The target was a bacterial uridine kinase, an enzyme that phosphorylates uridine. Its site consisted of largely hydrophobic strands with backbone available for pairing, bordered by loops and helices bearing aromatic and charged side chains.

Target sequence: MDIDSKTIVLVEGMLLFKNELNQYFDYKVFLDVSGTEILKRGKQRDVPKFGLGILQKYRERYIPVYHRYLEIDKPITSAHMVIDNNNIEDPIILKK

Starting minibinder sequence: RLERLVRLAREIADAVRRDGRAGVLSLDPADSPKQVEKLLRALRRELGRPLVTFRQDPESPEELRRRLEEAKRRAGRRVPPGRVR

Computed backbone of the complex, before any changes:
Amino acid sequence: MDIDSKTIVLVEGMLLFKNELNQYFDYKVFLDVSGTEILKRGKQRDVPKFGLGILQKYRERYIPVYHRYLEIDKPITSAHMVIDNNNIEDPIILKK
Amino acid sequence: RLERLVRLAREIADAVRRDGRAGVLSLDPADSPKQVEKLLRALRRELGRPLVTFRQDPESPEELRRRLEEAKRRAGRRVPPGRVR
């Protein structure tokens, strides 16, 4: 893997903008999705693969973890660009 | 649909170019792995610079930090303190 002064390193993942990692990111993009929409997308994607039981994990774990992330780590405040991604076909830049 | 992702990728690329010093671009998508895949492909085209992708590995959080520190050293940027909790 060759990295030099012209190389851009792109890091992607959920829950990235926690305090331990923020200092390493030069430009931060957050695509925001409501808990309701996360559940809707998770149902469509994951129920065919794992059955209806997966929805309890969304309600009891994934979505509460995401809401705590928003509240505690405040990715919307720390990101340089924030995108409303609740309509996946029409993302809207809210902050840049 | 794809046209909107290309527009978004252009906006991100333009912002990264305006920040002249951006070596580490981070993307937190909340959800939507298929959209993320398409967006990364569009970003690679729009940035026009060599692009290396790191995906978060929750099993090895220290490894991601180490890779970021090494990437910043190779890019000629000062390494942030790596021992804070």
């Amino acid at each position: 893997m060759d990295i030099d002064s012209k190389t851009i390193v792109l890091v992607e993942g959920m829950l990235l903008f926690k305090n331990e990692l923020n200092q390493y990111f030069d430009y931060k993009v957050f695509l925001d999705v409501s808990g309701t929409e996360i559940l809707k997308r998770g149902k469509q994607r994951d129920v065919p693969k794992f059955g209806l039981g997966i929805l309890q994990k969304y309600r009891e774990r994934y979505i509460p973890v995401y809401h705590r992330y928003l509240e505690i780590d405040k990715p919307i405040t720390s990101a340089h660009m924030v995108i409303d991604n609740n309509n996946i076909e029409d993302p809207i830049i809210l902050k840049k | 649909r794809l046209e909107r992702l290309v527009r978004l990728a252009r906006e991100i690329a333009d912002a990264v170019r305006r920040d002249g010093r951006a070596g580490v671009l981070s993307l937190d998508p909340a959800d939507s792995p298929k959209q993320v895949e398409k967006l990364l492909r569009a970003l690679r085209r729009e940035l026009g610079r060599p692009l290396v992708t790191f995906r978060q590995d929750p099993e090895s959080p220290e490894e991601l930090r180490r890779r970021l520190e090494e990437a910043k050293r190779r890019a000629g940027r000062r390494v942030p303190p790596g021992r804070v909790r």

All structures and effects here came from computation, not experiment. The binder's first strand paired with target Val9 to Gly13 on one side and target Asp26 to Leu31 on the other, while its second strand ran along target Ile8 to Glu12. Its first helix covered the patch around target Ile83, and its third leaned on target Tyr24. Substitutions were always made in the working design, the best binder so far.

Val24 to Tyr with Pro81 to Thr weakened predicted affinity. The new tyrosine kept the backbone pairing but exchanged target Tyr24 for target Val9, and binder Ser26 and Asp28 lost hydrogen bonds. The larger ring may have unsettled the strand, although position 81 also gave up a faint contact.

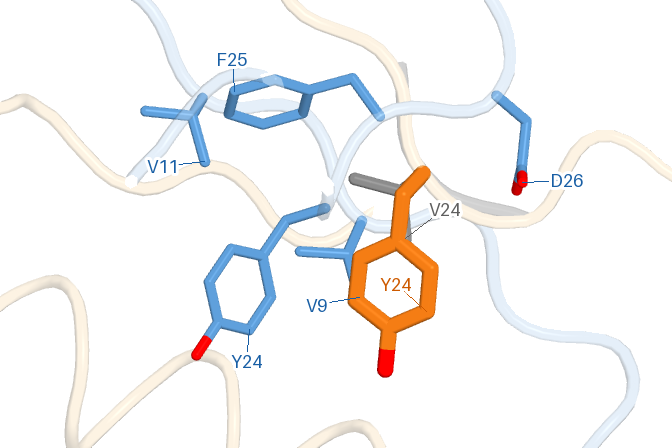
Val24 to Tyr near target Val9, Tyr24 and Phe25, with the old side chain gray, the new one orange and target residues blue. In every panel, a dashed line is a polar contact in that particular model; the text goes by what most predictions agree on, which may be fewer bonds.

In the model, Arg4 to Tyr, Leu8 to Gln and Leu25 to Arg appeared to compromise binding severely. This design could not be placed reliably on the target. Previously, binder Arg4 had paired with target Asp90, and the leucines had lain against nonpolar surface including target Ile83 and Leu10, where burying polar groups would probably be costly.

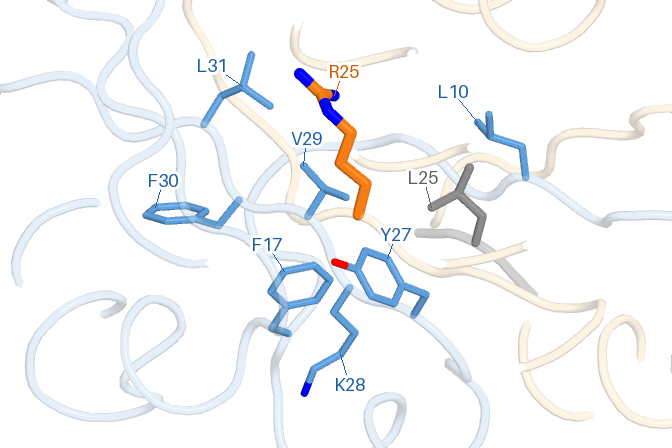
Leu25 to Arg, overlaid on the earlier pose, near target Leu10, Tyr27 and Val29.

The computed outcome of Ser26 to Ala, Asp28 to Asn and Lys72 to Tyr was positive for binding. The alanine shed a hydroxyl while staying against target Phe17 and Phe25. Asparagine can donate hydrogen bonds, unlike charged aspartate, and it engaged the backbone of target Gly13, Met14 and Leu16. The tyrosine traded a salt bridge with target Asp26 for a hydrogen bond to the backbone of target Tyr24. Lower polarity plausibly suited the strand's greasy surroundings, though no substitution was tested alone. All three entered the working design.

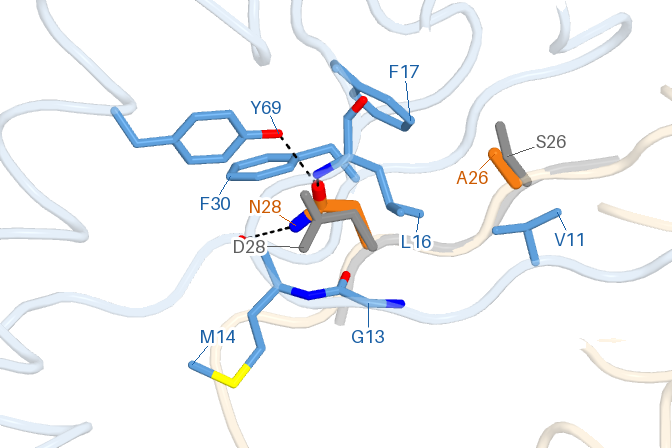
Asp28 to Asn and Ser26 to Ala among target Gly13, Met14, Leu16, Phe17 and Phe25.

Asp31 to Thr with Arg77 to Ile greatly weakened predicted affinity. The old side chains had formed salt bridges with target Arg45 and Asp26, respectively, which neutral replacements could not keep. Binder Gly23 and Val24 also lost hydrogen bonds to target Asp26, suggesting that the strand's start had loosened.

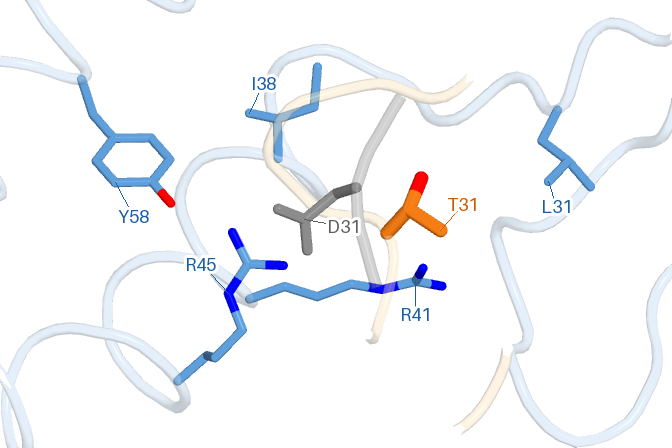
Asp31 to Thr beside target Ile38, Arg41 and Arg45.

As modelled, Arg21 to Tyr, Glu69 to Tyr and Tyr72 to Asn appeared to compromise binding. Binder positions 69 and 72 both stopped hydrogen bonding to target Tyr24, and the short asparagine hardly reached it. A new bond from binder Tyr21 to the backbone of target Ser5 apparently did not compensate.

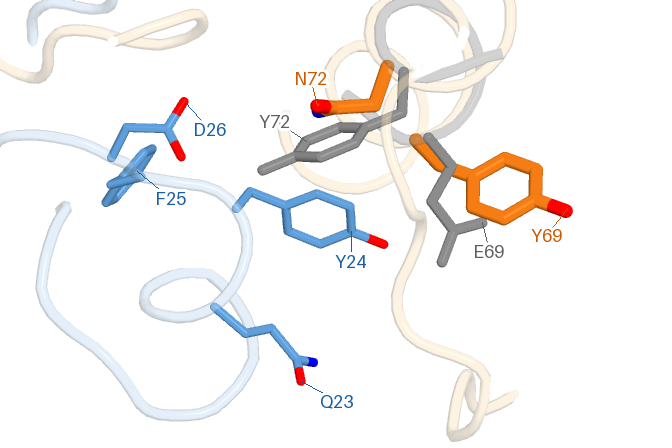
Tyr72 to Asn and Glu69 to Tyr around target Tyr24.

Against the working design, Gly23 to Lys with Leu27 to Ile was computed to favor binding. The lysine made the same backbone bonds as glycine. The isoleucine stayed on target Val29 but exchanged target Leu31 for Leu10. Side chains branched at the beta carbon favor strands, which may have helped, but the contacts did not separate the two effects. Both substitutions were carried forward.

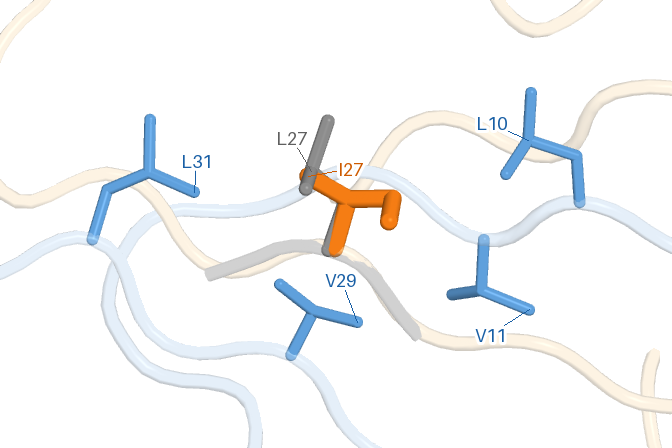
Leu27 to Ile among target Leu10, Val29 and Leu31.

Asp31 to Gly with Phe54 to Leu lowered predicted affinity. Binder Asp31, by now resting on target Ile38 and paired with target Arg41, lost both interactions as glycine. The leucine preserved phenylalanine's contact with target Val9 and its backbone pairing, so position 31 was the likelier cause.

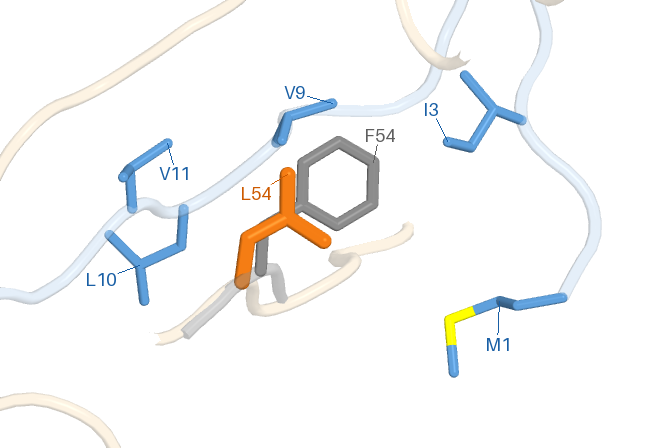
Phe54 to Leu near target Met1, Val9 and Val11.

By the calculation, Asp19 to Ser, Arg44 to Met and Pro81 to Val appeared neutral, and they were not kept. The methionine stayed against target Leu10 without arginine's salt bridge to target Glu12, the serine settled on target Tyr27, and the valine remained peripheral. That bridge was perhaps dispensable, or its loss offset.

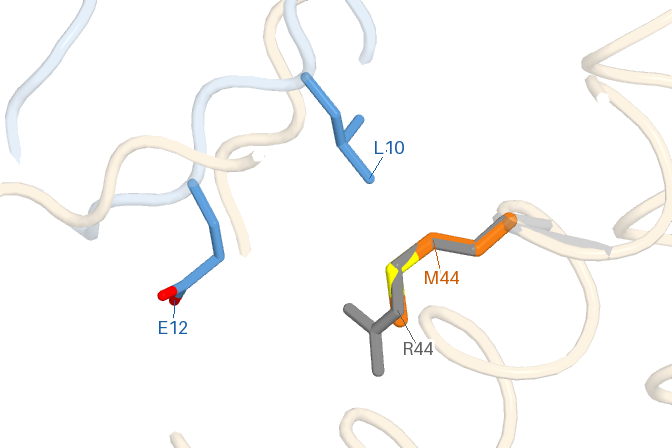
Arg44 to Met beside target Leu10 and Glu12.

The computed result of Pro50 to Thr, Val52 to Ile and Arg65 to Lys was strongly negative for binding. Binder positions 50 and 52 lost their backbone bonds to target Ile8 and their packing around target Thr7, although binder Leu51 picked up a bond to that isoleucine. The lysine still met target Tyr24, so disturbed pairing of the second strand seemed the better explanation.

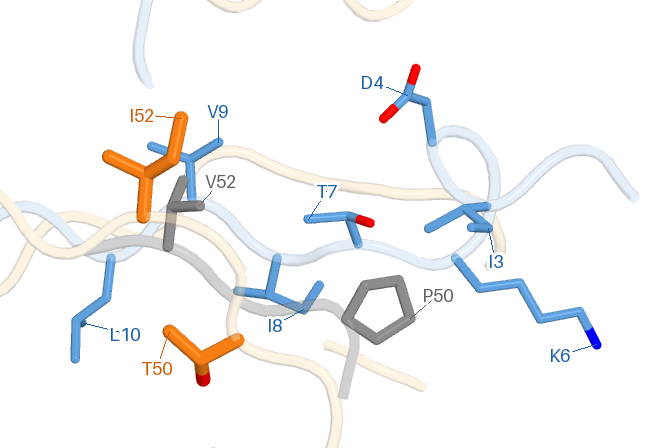
Val52 to Ile and Pro50 to Thr along target Lys6 through Leu10.

Ser32 to Phe, Leu43 to Ile and Phe54 to Asn reduced expected affinity. The new phenylalanine reached target Met14 and the isoleucine target Leu10, but the asparagine left target Val9, its backbone pairing shifting from target Leu10 and Glu12 to Glu12 and Met14. Losing a hydrophobic anchor may have let the strand slip.

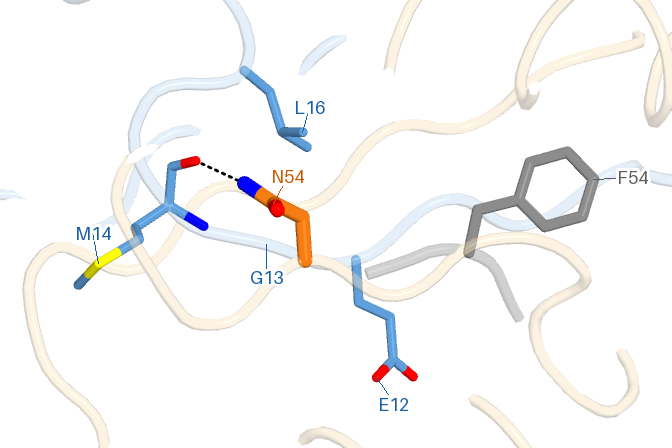
Phe54 to Asn near target Glu12 and Met14, with the old binder overlaid on the new pose.

In the prediction, Ala26 to Thr, Leu68 to Phe and Tyr72 to Trp appeared to damage binding badly. The threonine kept alanine's contacts, the phenylalanine left target Phe25 for Val9 and Val11, and the tryptophan lacked the hydrogen bond to target Tyr24. Binder Asn28 also lost bonds to target Gly13 and Met14. All three replacements were larger, so crowding was plausible.

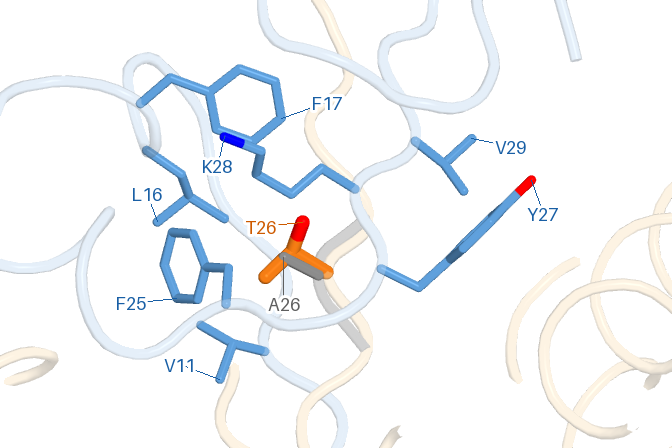
Ala26 to Thr beside target Phe17 and Phe25.

For Arg49 to Val with Pro61 to Ile, the computed effect on binding was negative. Neither old residue had held a stable contact, whereas the valine met target Ile8 and the isoleucine target Leu21. Added hydrophobic contact was thus no guarantee of improvement. Binder Asn28 lost its bond to target Met14, but the local contacts offered no explanation.

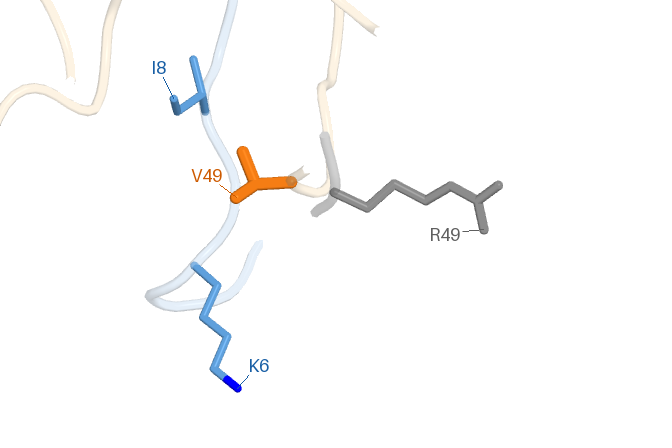
Arg49 to Val near target Lys6 and Ile8.

Arg65 to Gln with Ala75 to Gln left predicted affinity about as it was. The glutamines added hydrogen bonds to target Tyr24 and the backbone of target Thr7, while packing on target Ile8 and Val9 thinned elsewhere. Such bonds often gain little because they replace bonds to water. The working design stood.

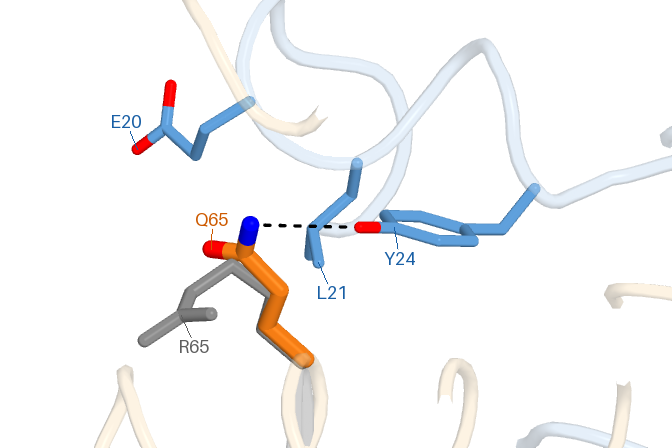
Arg65 to Gln near target Glu20, Leu21 and Tyr24.

The model suggested that Arg1 to Ser with Pro61 to Ile was neutral for binding. The serine replaced a salt bridge to target Glu89 with backbone hydrogen bonds, perhaps an even trade, and the isoleucine lay against target Glu20 and Leu21 without evident benefit. Neither was retained.

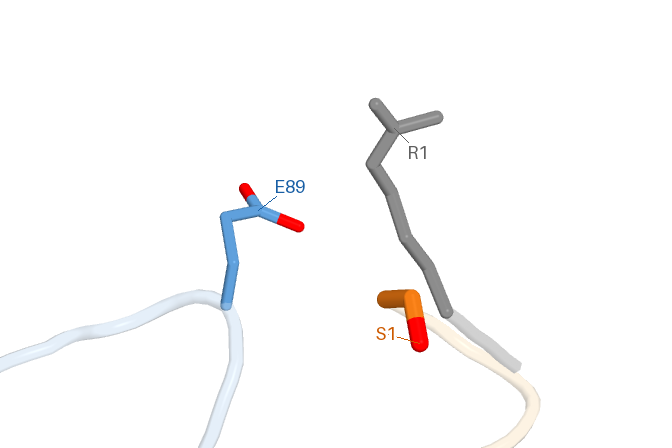
Arg1 to Ser beside target Glu89.

Computed against the working design, Arg1 to Ser, Ala30 to Pro and Arg65 to Ala came out negative for binding. Proline has no backbone amide hydrogen, and position 30 lost its bond to target Leu31 despite gaining contact with target Ile38. The serine behaved as before, so suspicion fell on the proline or on the smaller alanine, which still touched target Tyr24.

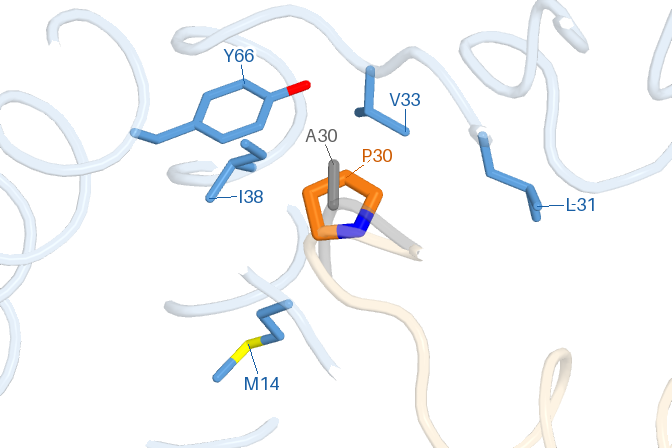
Ala30 to Pro among target Leu31, Val33, Ile38 and Tyr66.

Ile27 to Phe with Pro81 to Met weakened modelled affinity. The phenylalanine kept the strand pairing but lost target Leu10, and binder Ile12 and Leu25 came away from target Val29 and Tyr27, respectively. The methionine found no lasting partner. The ring may have been too bulky for a space that had accepted leucine and isoleucine.

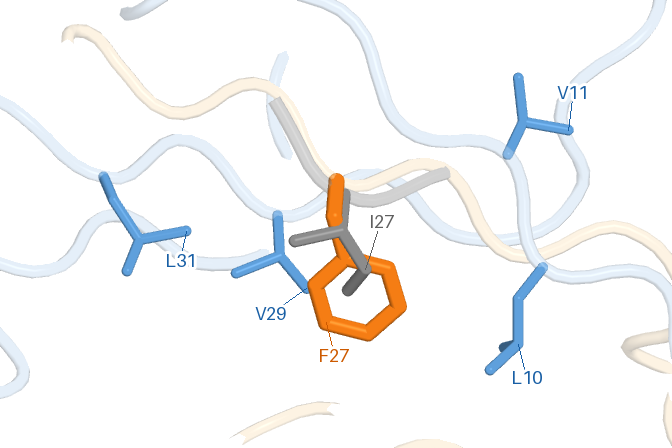
Ile27 to Phe among target Leu10, Val29 and Leu31.

According to the calculation, Arg4 to Val, Leu25 to Asn and Val36 to Ala appeared to compromise binding heavily. The asparagine retained its backbone bonds but no longer rested on target Leu10 and Tyr27. The valine gave up the salt bridge to target Asp90, and the alanine met target Glu12. Both designs that made binder position 25 polar also removed binder Arg4, so those effects could not be separated.

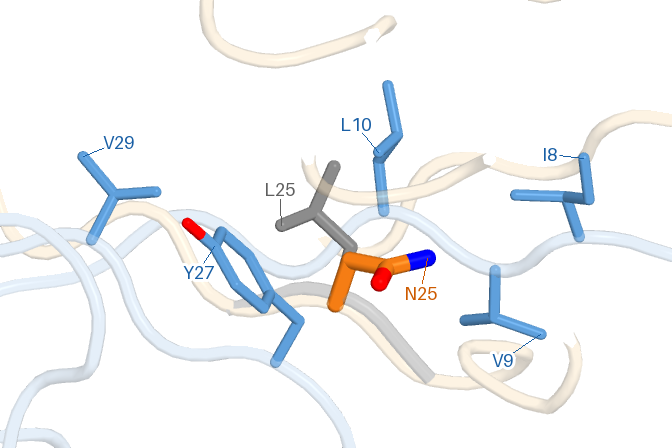
Leu25 to Asn near target Leu10 and Tyr27.

The best design overall carried Gly23 to Lys, Ser26 to Ala, Leu27 to Ile, Asp28 to Asn and Lys72 to Tyr. It was predicted to bind better than the start, with a confidently modelled interface.

Final sequence: RLERLVRLAREIADAVRRDGRAKVLAINPADSPKQVEKLLRALRRELGRPLVTFRQDPESPEELRRRLEEAYRRAGRRVPPGRVR

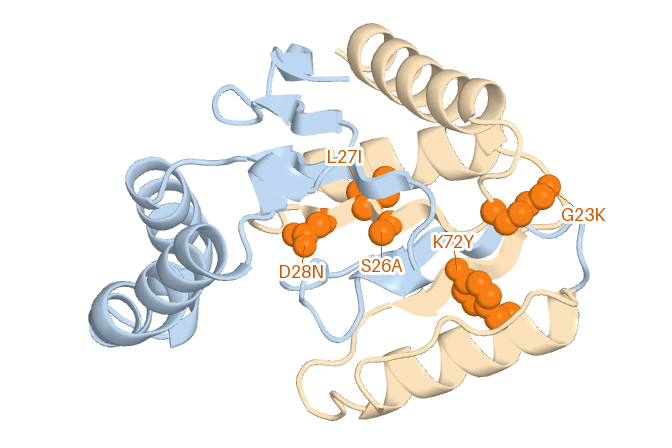
The final complex, with the target pale blue, the binder pale orange and the substituted side chains as orange spheres.

The predictions favored a binder that paired with the target's strands through its own positions 23 to 30 and 50 to 56. The preferred first strand had aliphatic side chains at 25 and 27 against target Leu10, a small one at 26 against target Phe17 and Phe25, and a neutral amide at 28 to bond with the target's loop backbone. The second strand fared best with binder Pro50, Val52 and Phe54 intact.

Around that core, the favored binder kept Leu8 on the hydrophobic patch, Glu69 and Tyr72 hydrogen bonded to target Tyr24, and Arg4, Asp31 and Arg77 opposite complementary charges. Because substitutions came in groups, each preference remained an inference. The predictions argued against bulkier side chains in the first strand, polar ones at binder positions 25 and 54, proline where the backbone donated a hydrogen bond, and removal of the charge at binder position 31.